Designing a nanobody against RaiA

The target is the bacterial ribosome-associated translation inhibitor RaiA: MKVTLTTRHFEPTQALKERIDKKLGRLDKFGRIDHLEIILELDGRIRKAELIAKLRHEVLTAKGEDHNIYNAFLIAYRKLEHQLRNYEERITSHHK

The starting nanobody, numbered sequentially along its chain, is: QVQLQESGGGLVQAGGSLRLSCTVSGRTSSIKAMGWFRQAAGKGREFVAAMLGISGWPYHTDSVKGRFTISKDSAKNTMYLQMNSLKPEDTAVYYCAHGNSYSYSEFYSSVVNWGQGTQVTVSS

Modelled complex:
């Protein structure tokens, strides 16, 4: 899995990068993501996160917002994780 | 076991460039971090640069930031340190290392294996 981090209106701390990287290990175990783009943005008092997962035949996206940037990431992460489980169930049931 | 072999050291004039290589073999799937350290004569080893985790996000110590670039070629199992604008204070033995931490601040204490080192000498 390749990972790209894009940040807008702030510089991510090393601690933030390390926390995010630890969470990516679970997505990498999924084994079907070719590229994950992580977009983090400060928009006034709101922290926004968007995850774009490019699979072989599908693109999955998830968004999260919070006053804390890592929490915004976790909200998006959980939504993406749910979508990945649903995707895996669909392709396994169809036996293509 | 993981084996590390450095190469690319040598003598260069100040302002010059070198590229160090670290070839990795063995159980590479257990590696959480890889990086470069250096040791000047009579001093301890100091952190230079690292690549952490699945993202491979690079970290460089302040004294080399903007001059040195860590990178890797996964097809060749090789990590590189591109060293530009070299200064006499960069003179040291450079070591490749791997470790069990996702934090560069803890990386030195988490090193599992060291390479044998390659000498870099920068003349004024």
């Amino acid at each position: 899995m390749k990972v790209t981090l894009t940040t807008r209106h702030f510089e991510p701390t090393q601690a933030l990068k390390e926390r995010i990287d630890k969470k990516l290990g679970r997505l990498d175990k999924f084994g079907r993501i070719d590229h994950l783009e992580i977009i983090l943005e400060l928009d006034g008092r709101i922290r926004k996160a968007e995850l774009i997962a490019k699979l072989r035949h599908e693109v999955l996206t998830a968004k999260g917002e919070d006053h804390n940037i890592y929490n915004a990431f976790l909200i998006a992460y959980r939504k993406l994780e749910h979508q990945l489980r649903n995707y895996e169930e669909r392709i396994t049931s169809h036996h293509k | 076991q993981v084996q590390l072999q450095e190469s690319g050291g040598g003598l260069v004039q100040a302002g010059g460039s070198l590229r160090l290589s670290c070839t990795v073999s063995g159980r590479t799937s257990s590696i959480k971090a890889m990086g470069w350290f250096r040791q000047a004569a009579g001093k301890g080893r100091e952190f230079v640069a690292a690549m952490l985790g699945i993202s491979g996000w690079p970290y460089h110590t302040d004294s080399v930031k903007g001059r040195f670039t860590i990178s890797k070629d996964s097809a060749k199992n090789t990590m590189y340190l591109q060293m530009n604008s070299l200064k006499p204070e960069d003179t040291a033995v450079y070591y490749c290392a791997h470790g069990n931490s996702y934090s560069y601040s803890e990386f030195y204490s988490s090193v599992v294996n060291w390479g044998q080192g390659t000498q870099v000498t920068v003349s004024s």

All structures and binding effects described here come from computation rather than experiment.

1. Binder Y59 in CDR2 rests against target Q14, while S105 in CDR3 has no lasting contact. What happens with Y59V and S105Q together? Predicted affinity is lower, and the candidate cannot be placed reliably on the target. Valine may be too short to reach Q14, but either mutation could be responsible.

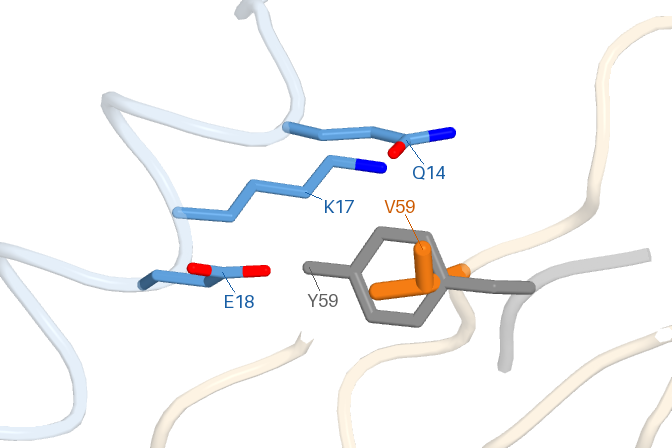
Y59V is shown near target Q14, K17 and E18, with the old side chain gray, the new one orange and target residues blue. Here and below, any dashes link polar atoms that lie close in one sampled model; only those that persist from model to model count as bonds in the text.

2. Binder L52 in CDR2 and Y102 in CDR3 both graze target E18 and D21, and Y102 also brushes K22. How do L52E and Y102W fare? Computed binding goes down, with no dependable pose. Glutamate beside two acidic residues may be repelled, though the bulkier tryptophan could also matter.

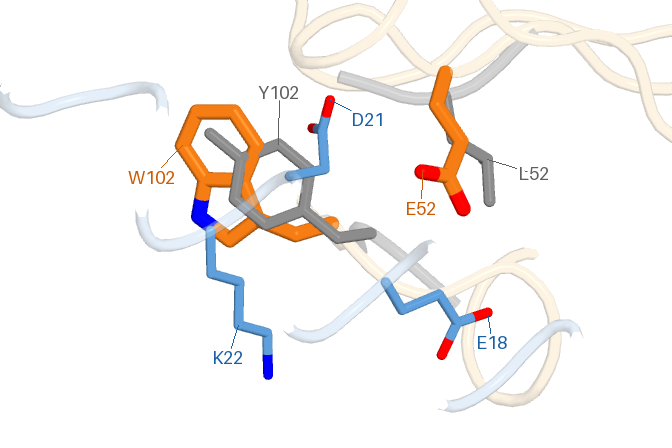
L52E and Y102W are overlaid on the earlier pose beside target E18, D21 and K22.

3. Binder A33 in CDR1 makes no steady contact with RaiA. What does A33L do? It is expected to help, and becomes the baseline. The leucine stays off the target too, but binder L52 now packs against target K17 and E18, so the larger side chain may be bracing CDR2.

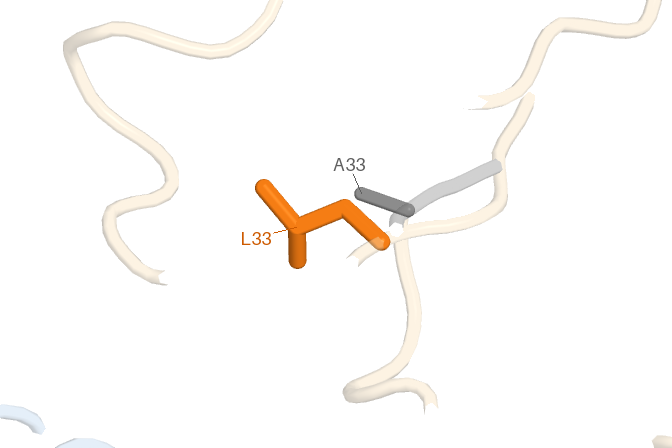
A33L is shown with no target residue close enough to draw.

4. Binder S55 in CDR2 touches target V3 and hydrogen-bonds to D21 through both backbone and side chain. What follows from S55T? Predicted affinity is higher, and the mutation is kept. Threonine retains these contacts and also packs against D21, probably because it adds a methyl group without giving up the hydroxyl.

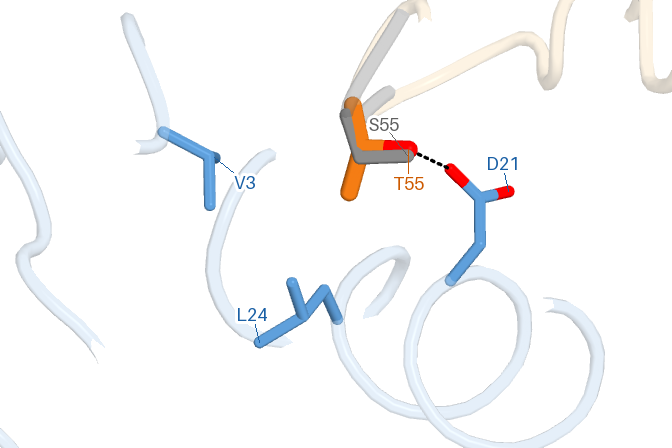
S55T is shown with target V3, D21 and L24.

5. Binder Y102 now lies against target K22. How does Y102K compare with the baseline? It is predicted to be damaging. The lysine still touches K22, and binder S103 gains a hydrogen bond to target E18, but pairing two positive charges likely costs more than that bond returns.

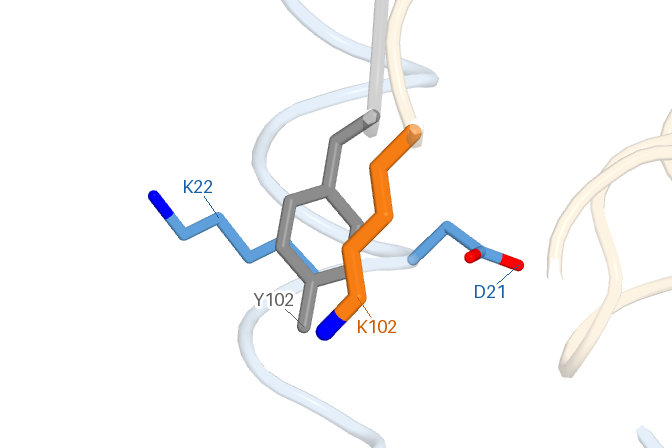
Y102K is shown with target D21 and K22.

6. Binder L52 sits against target K17, E18 and D21, and binder Y59 against Q14. What comes of L52D with Y59L? Computed binding goes down sharply, and no convincing pose emerges. Aspartate may be repelled by the two acids, although losing the tyrosine ring could contribute.

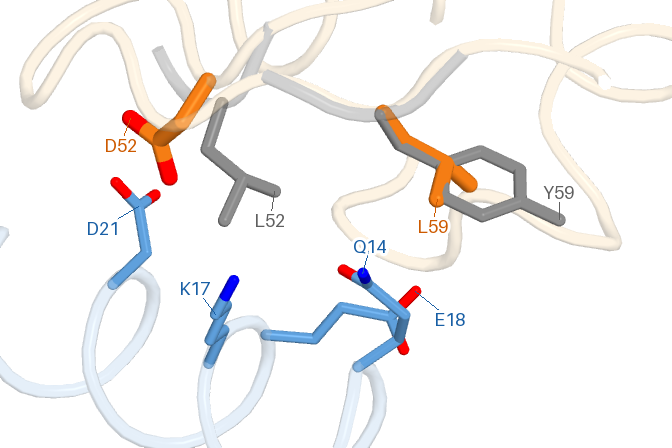
L52D and Y59L are overlaid on the earlier pose beside target Q14, K17, E18 and D21.

7. What about L52V alone, which keeps a nonpolar side chain where leucine meets target K17, E18 and D21? Predicted affinity is much lower, and the placement is uncertain. Valine is one carbon shorter and may be unable to span these helix residues.

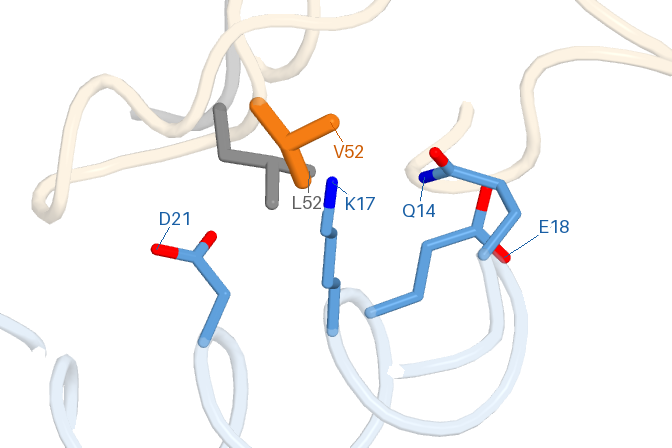
L52V is shown with target Q14, K17, E18 and D21.

8. Binder I54 in CDR2 packs against target D21, L24, G25 and D28, and Y104 in CDR3 against Q14 and E18. Their backbones hydrogen-bond to D21 and E18, respectively. What do I54L and Y104E bring? The pair is expected to hurt badly, and yields no trustworthy pose. Both an altered fit at 54 and a negative charge beside target E18 are plausible causes.

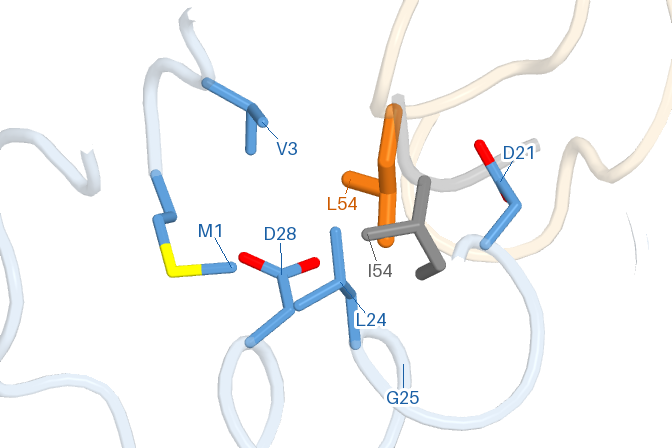
I54L is shown with target M1, V3, D21, L24, G25 and D28.

9. L52I preserves the size of the leucine touching target K17, E18 and D21. What is its effect? Computed binding goes down steeply, again without a reliable pose. Isoleucine, like valine, branches next to the backbone, which suggests that shape matters here as well as size.

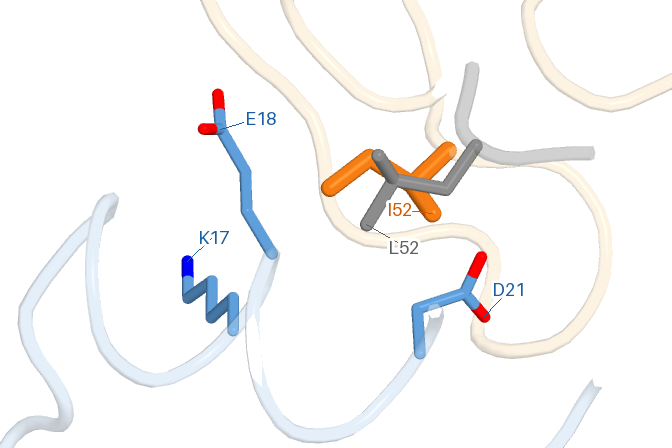
L52I is shown with target K17, E18 and D21.

10. Binder G56 in CDR2 only skims target D21, while binder Y104 leans on Q14 and E18. How does a candidate with G56N and Y104H do? The pair is predicted to be advantageous, and both mutations enter the baseline. N56 remains peripheral. H104 keeps the Q14 contact and the backbone bond to E18, and trades packing on E18 for a side-chain hydrogen bond. An imidazole donor suits that carboxylate, but neither mutation is tested alone, so the credit cannot be divided.

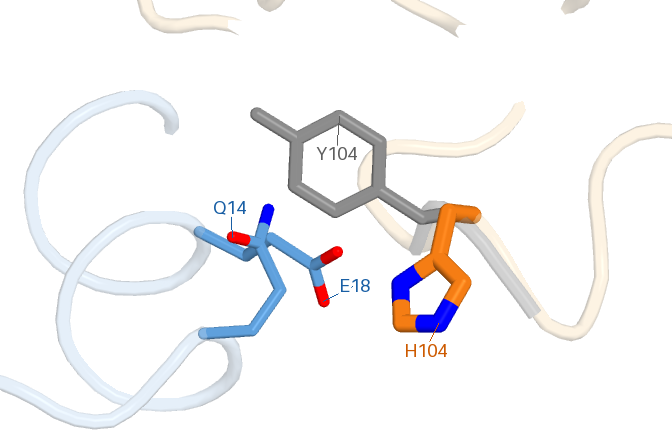
Y104H is shown with target Q14 and E18.

11. Binder T55 packs against target V3 and D21, while S103 in CDR3 just reaches E18. What if T55S is combined with S103A? Predicted affinity is far lower. Serine at 55 keeps both hydrogen bonds to D21 but loses the packing there, and A103 remains marginal. The missing methyl fits the lesson of candidate 4, though removing the hydroxyl at 103 may also count.

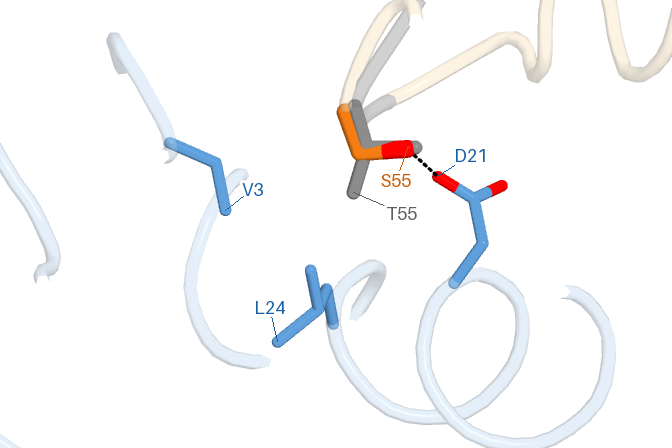
T55S is shown with target V3, D21 and L24.

12. Binder G53 in CDR2 makes only glancing contact with target D21. Where does G53Q lead? It is expected to hurt considerably. The nanobody shifts, leaving Q53 grazing target K2. Binder K32 gains a salt bridge to target D28, and I54 a backbone bond to V3, but I54 loses its bond to D21 and L52 leaves K17 and E18. The original pose probably lacks room for glutamine.

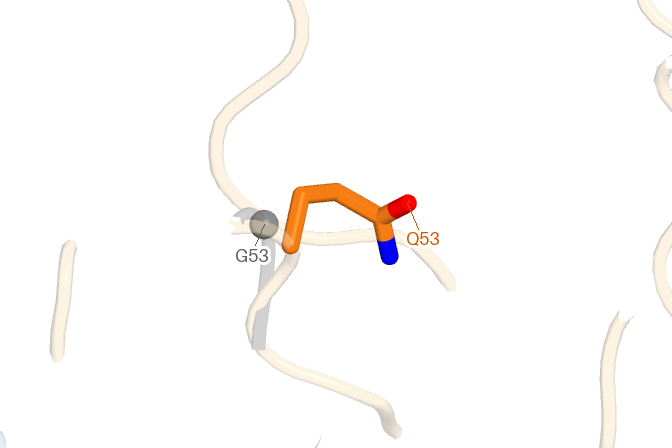
G53Q is shown with the old binder overlaid on the new pose and no target residue near enough to draw.

13. Binder L52 and I54 together cover the target helix from K17 to D28. What results from L52V with I54L? Computed binding goes down a long way. In a shifted pose, V52 keeps only D21, while L54 touches M1, V3, L24 and D28. Binder Y59 finds new hydrogen bonds to the helix backbone, but the backbones of 54 and 55 both let go of D21, which likely outweighs them.

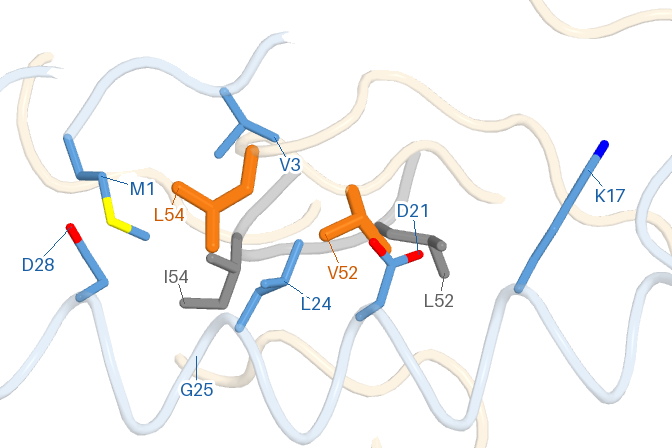
L52V and I54L are shown with target M1, V3, K17, D21, L24, G25 and D28.

14. And I54L by itself, replacing the isoleucine that touches target D21, L24, G25 and D28? It is predicted to be very damaging. Leucine keeps the backbone bond to D21 but packs only against L24 and D28. Binder T55 also loses its packing on V3 and D21, despite new contacts for binder W57 and Y102. Isoleucine's branching seems to seat this part of the loop more snugly.

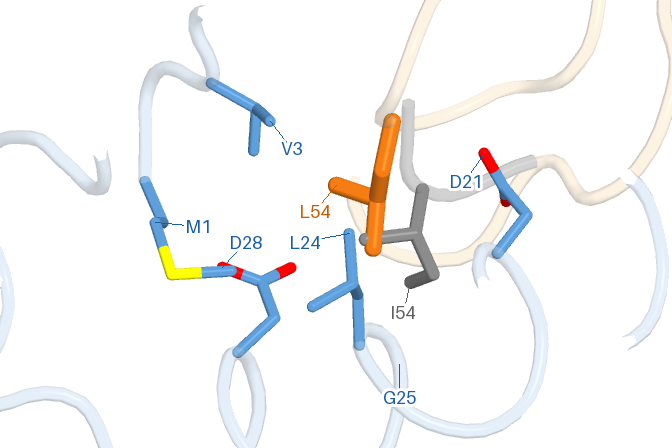
I54L is shown with target M1, V3, D21, L24, G25 and D28.

15. Binder L52 and T55 both press against target D21. How do L52V and T55S behave together? Predicted affinity is much lower, and no pose can be trusted. Each mutation removes a carbon at the interface, and the less favorable residues from candidates 4 and 7 appear to be no better in combination.

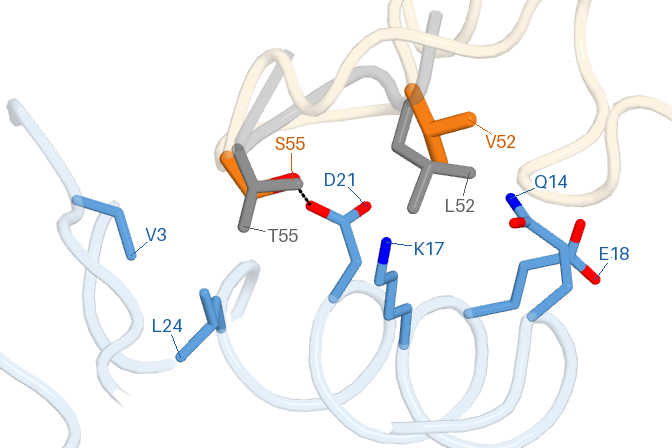
L52V and T55S are shown with target V3, Q14, K17, E18, D21 and L24.

16. What does Y59E do, at the binder tyrosine that rests on target Q14? Computed binding goes down markedly. Glutamate still touches Q14, and binder H104 even gains a hydrogen bond to that residue, so the contacts do not explain the drop. Loss of the aromatic ring, shared by every variant at 59, is one possibility.

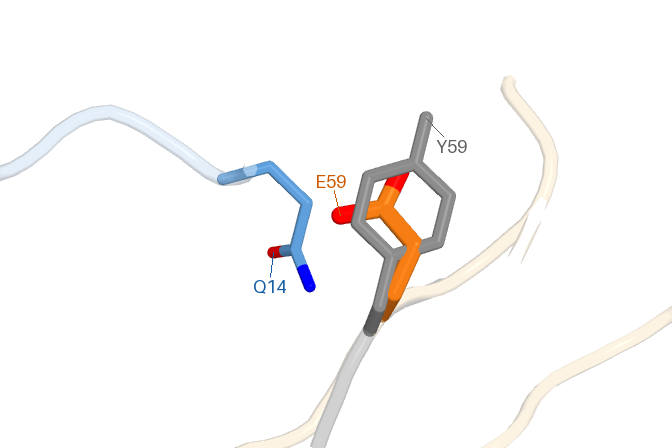
Y59E is shown with target Q14.

17. Binder L52 still meets target K17, E18 and D21. How does L52V fare now that the baseline carries N56 and H104? It is expected to hurt greatly, and the pose is again unresolved. The preference for leucine appears to hold in both backgrounds.

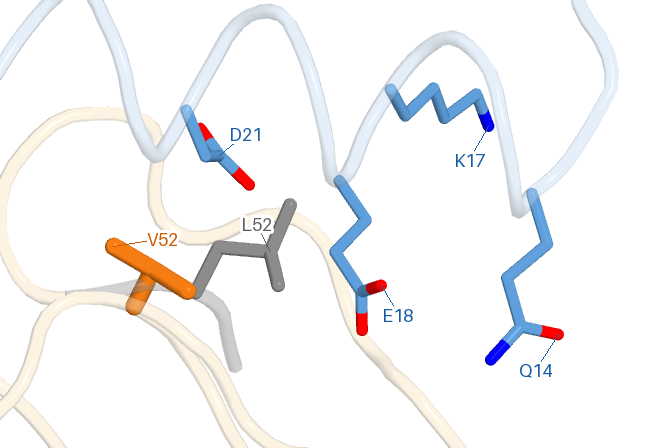
L52V is shown beside target Q14, K17, E18 and D21.

The best design is candidate 10, carrying A33L, S55T, G56N and Y104H. Its predicted affinity is much higher than that of the start, and its interface is modelled with moderate confidence.

Its sequence is: QVQLQESGGGLVQAGGSLRLSCTVSGRTSSIKLMGWFRQAAGKGREFVAAMLGITNWPYHTDSVKGRFTISKDSAKNTMYLQMNSLKPEDTAVYYCAHGNSYSHSEFYSSVVNWGQGTQVTVSS

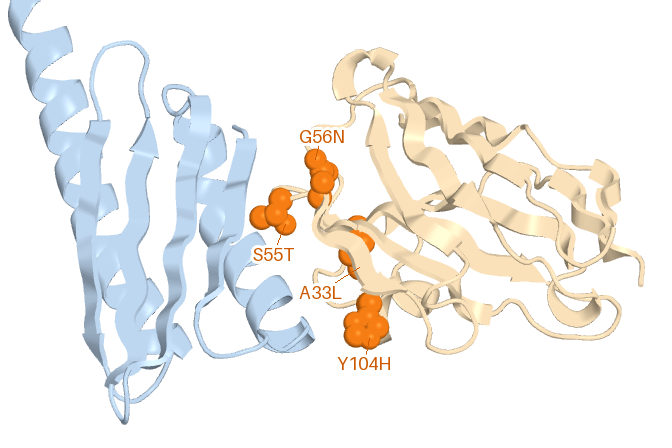
The final complex has the target pale blue, the binder pale orange and the mutated side chains as orange spheres.

The predictions favor a binder whose CDR2 fits closely around target D21: leucine at 52 across K17, E18 and D21, glycine at 53, isoleucine at 54 against L24, G25 and D28, and threonine at 55 for both hydrogen bonding and packing. Binder W57, never varied, covers target V3, L5, K17 and I20. Around this core, they favor tyrosine at 59 against target Q14, tyrosine at 102 against K22, and a supporting leucine at 33. Histidine at 104, bonding to target E18, is favored in company with N56.

The predictions argue against differently branched side chains at 52 and 54, glutamine at 53, glutamate at 59 and lysine at 102. Acidic residues at 52 or 104, near target E18, also look unfavorable, though they are seen only alongside other mutations.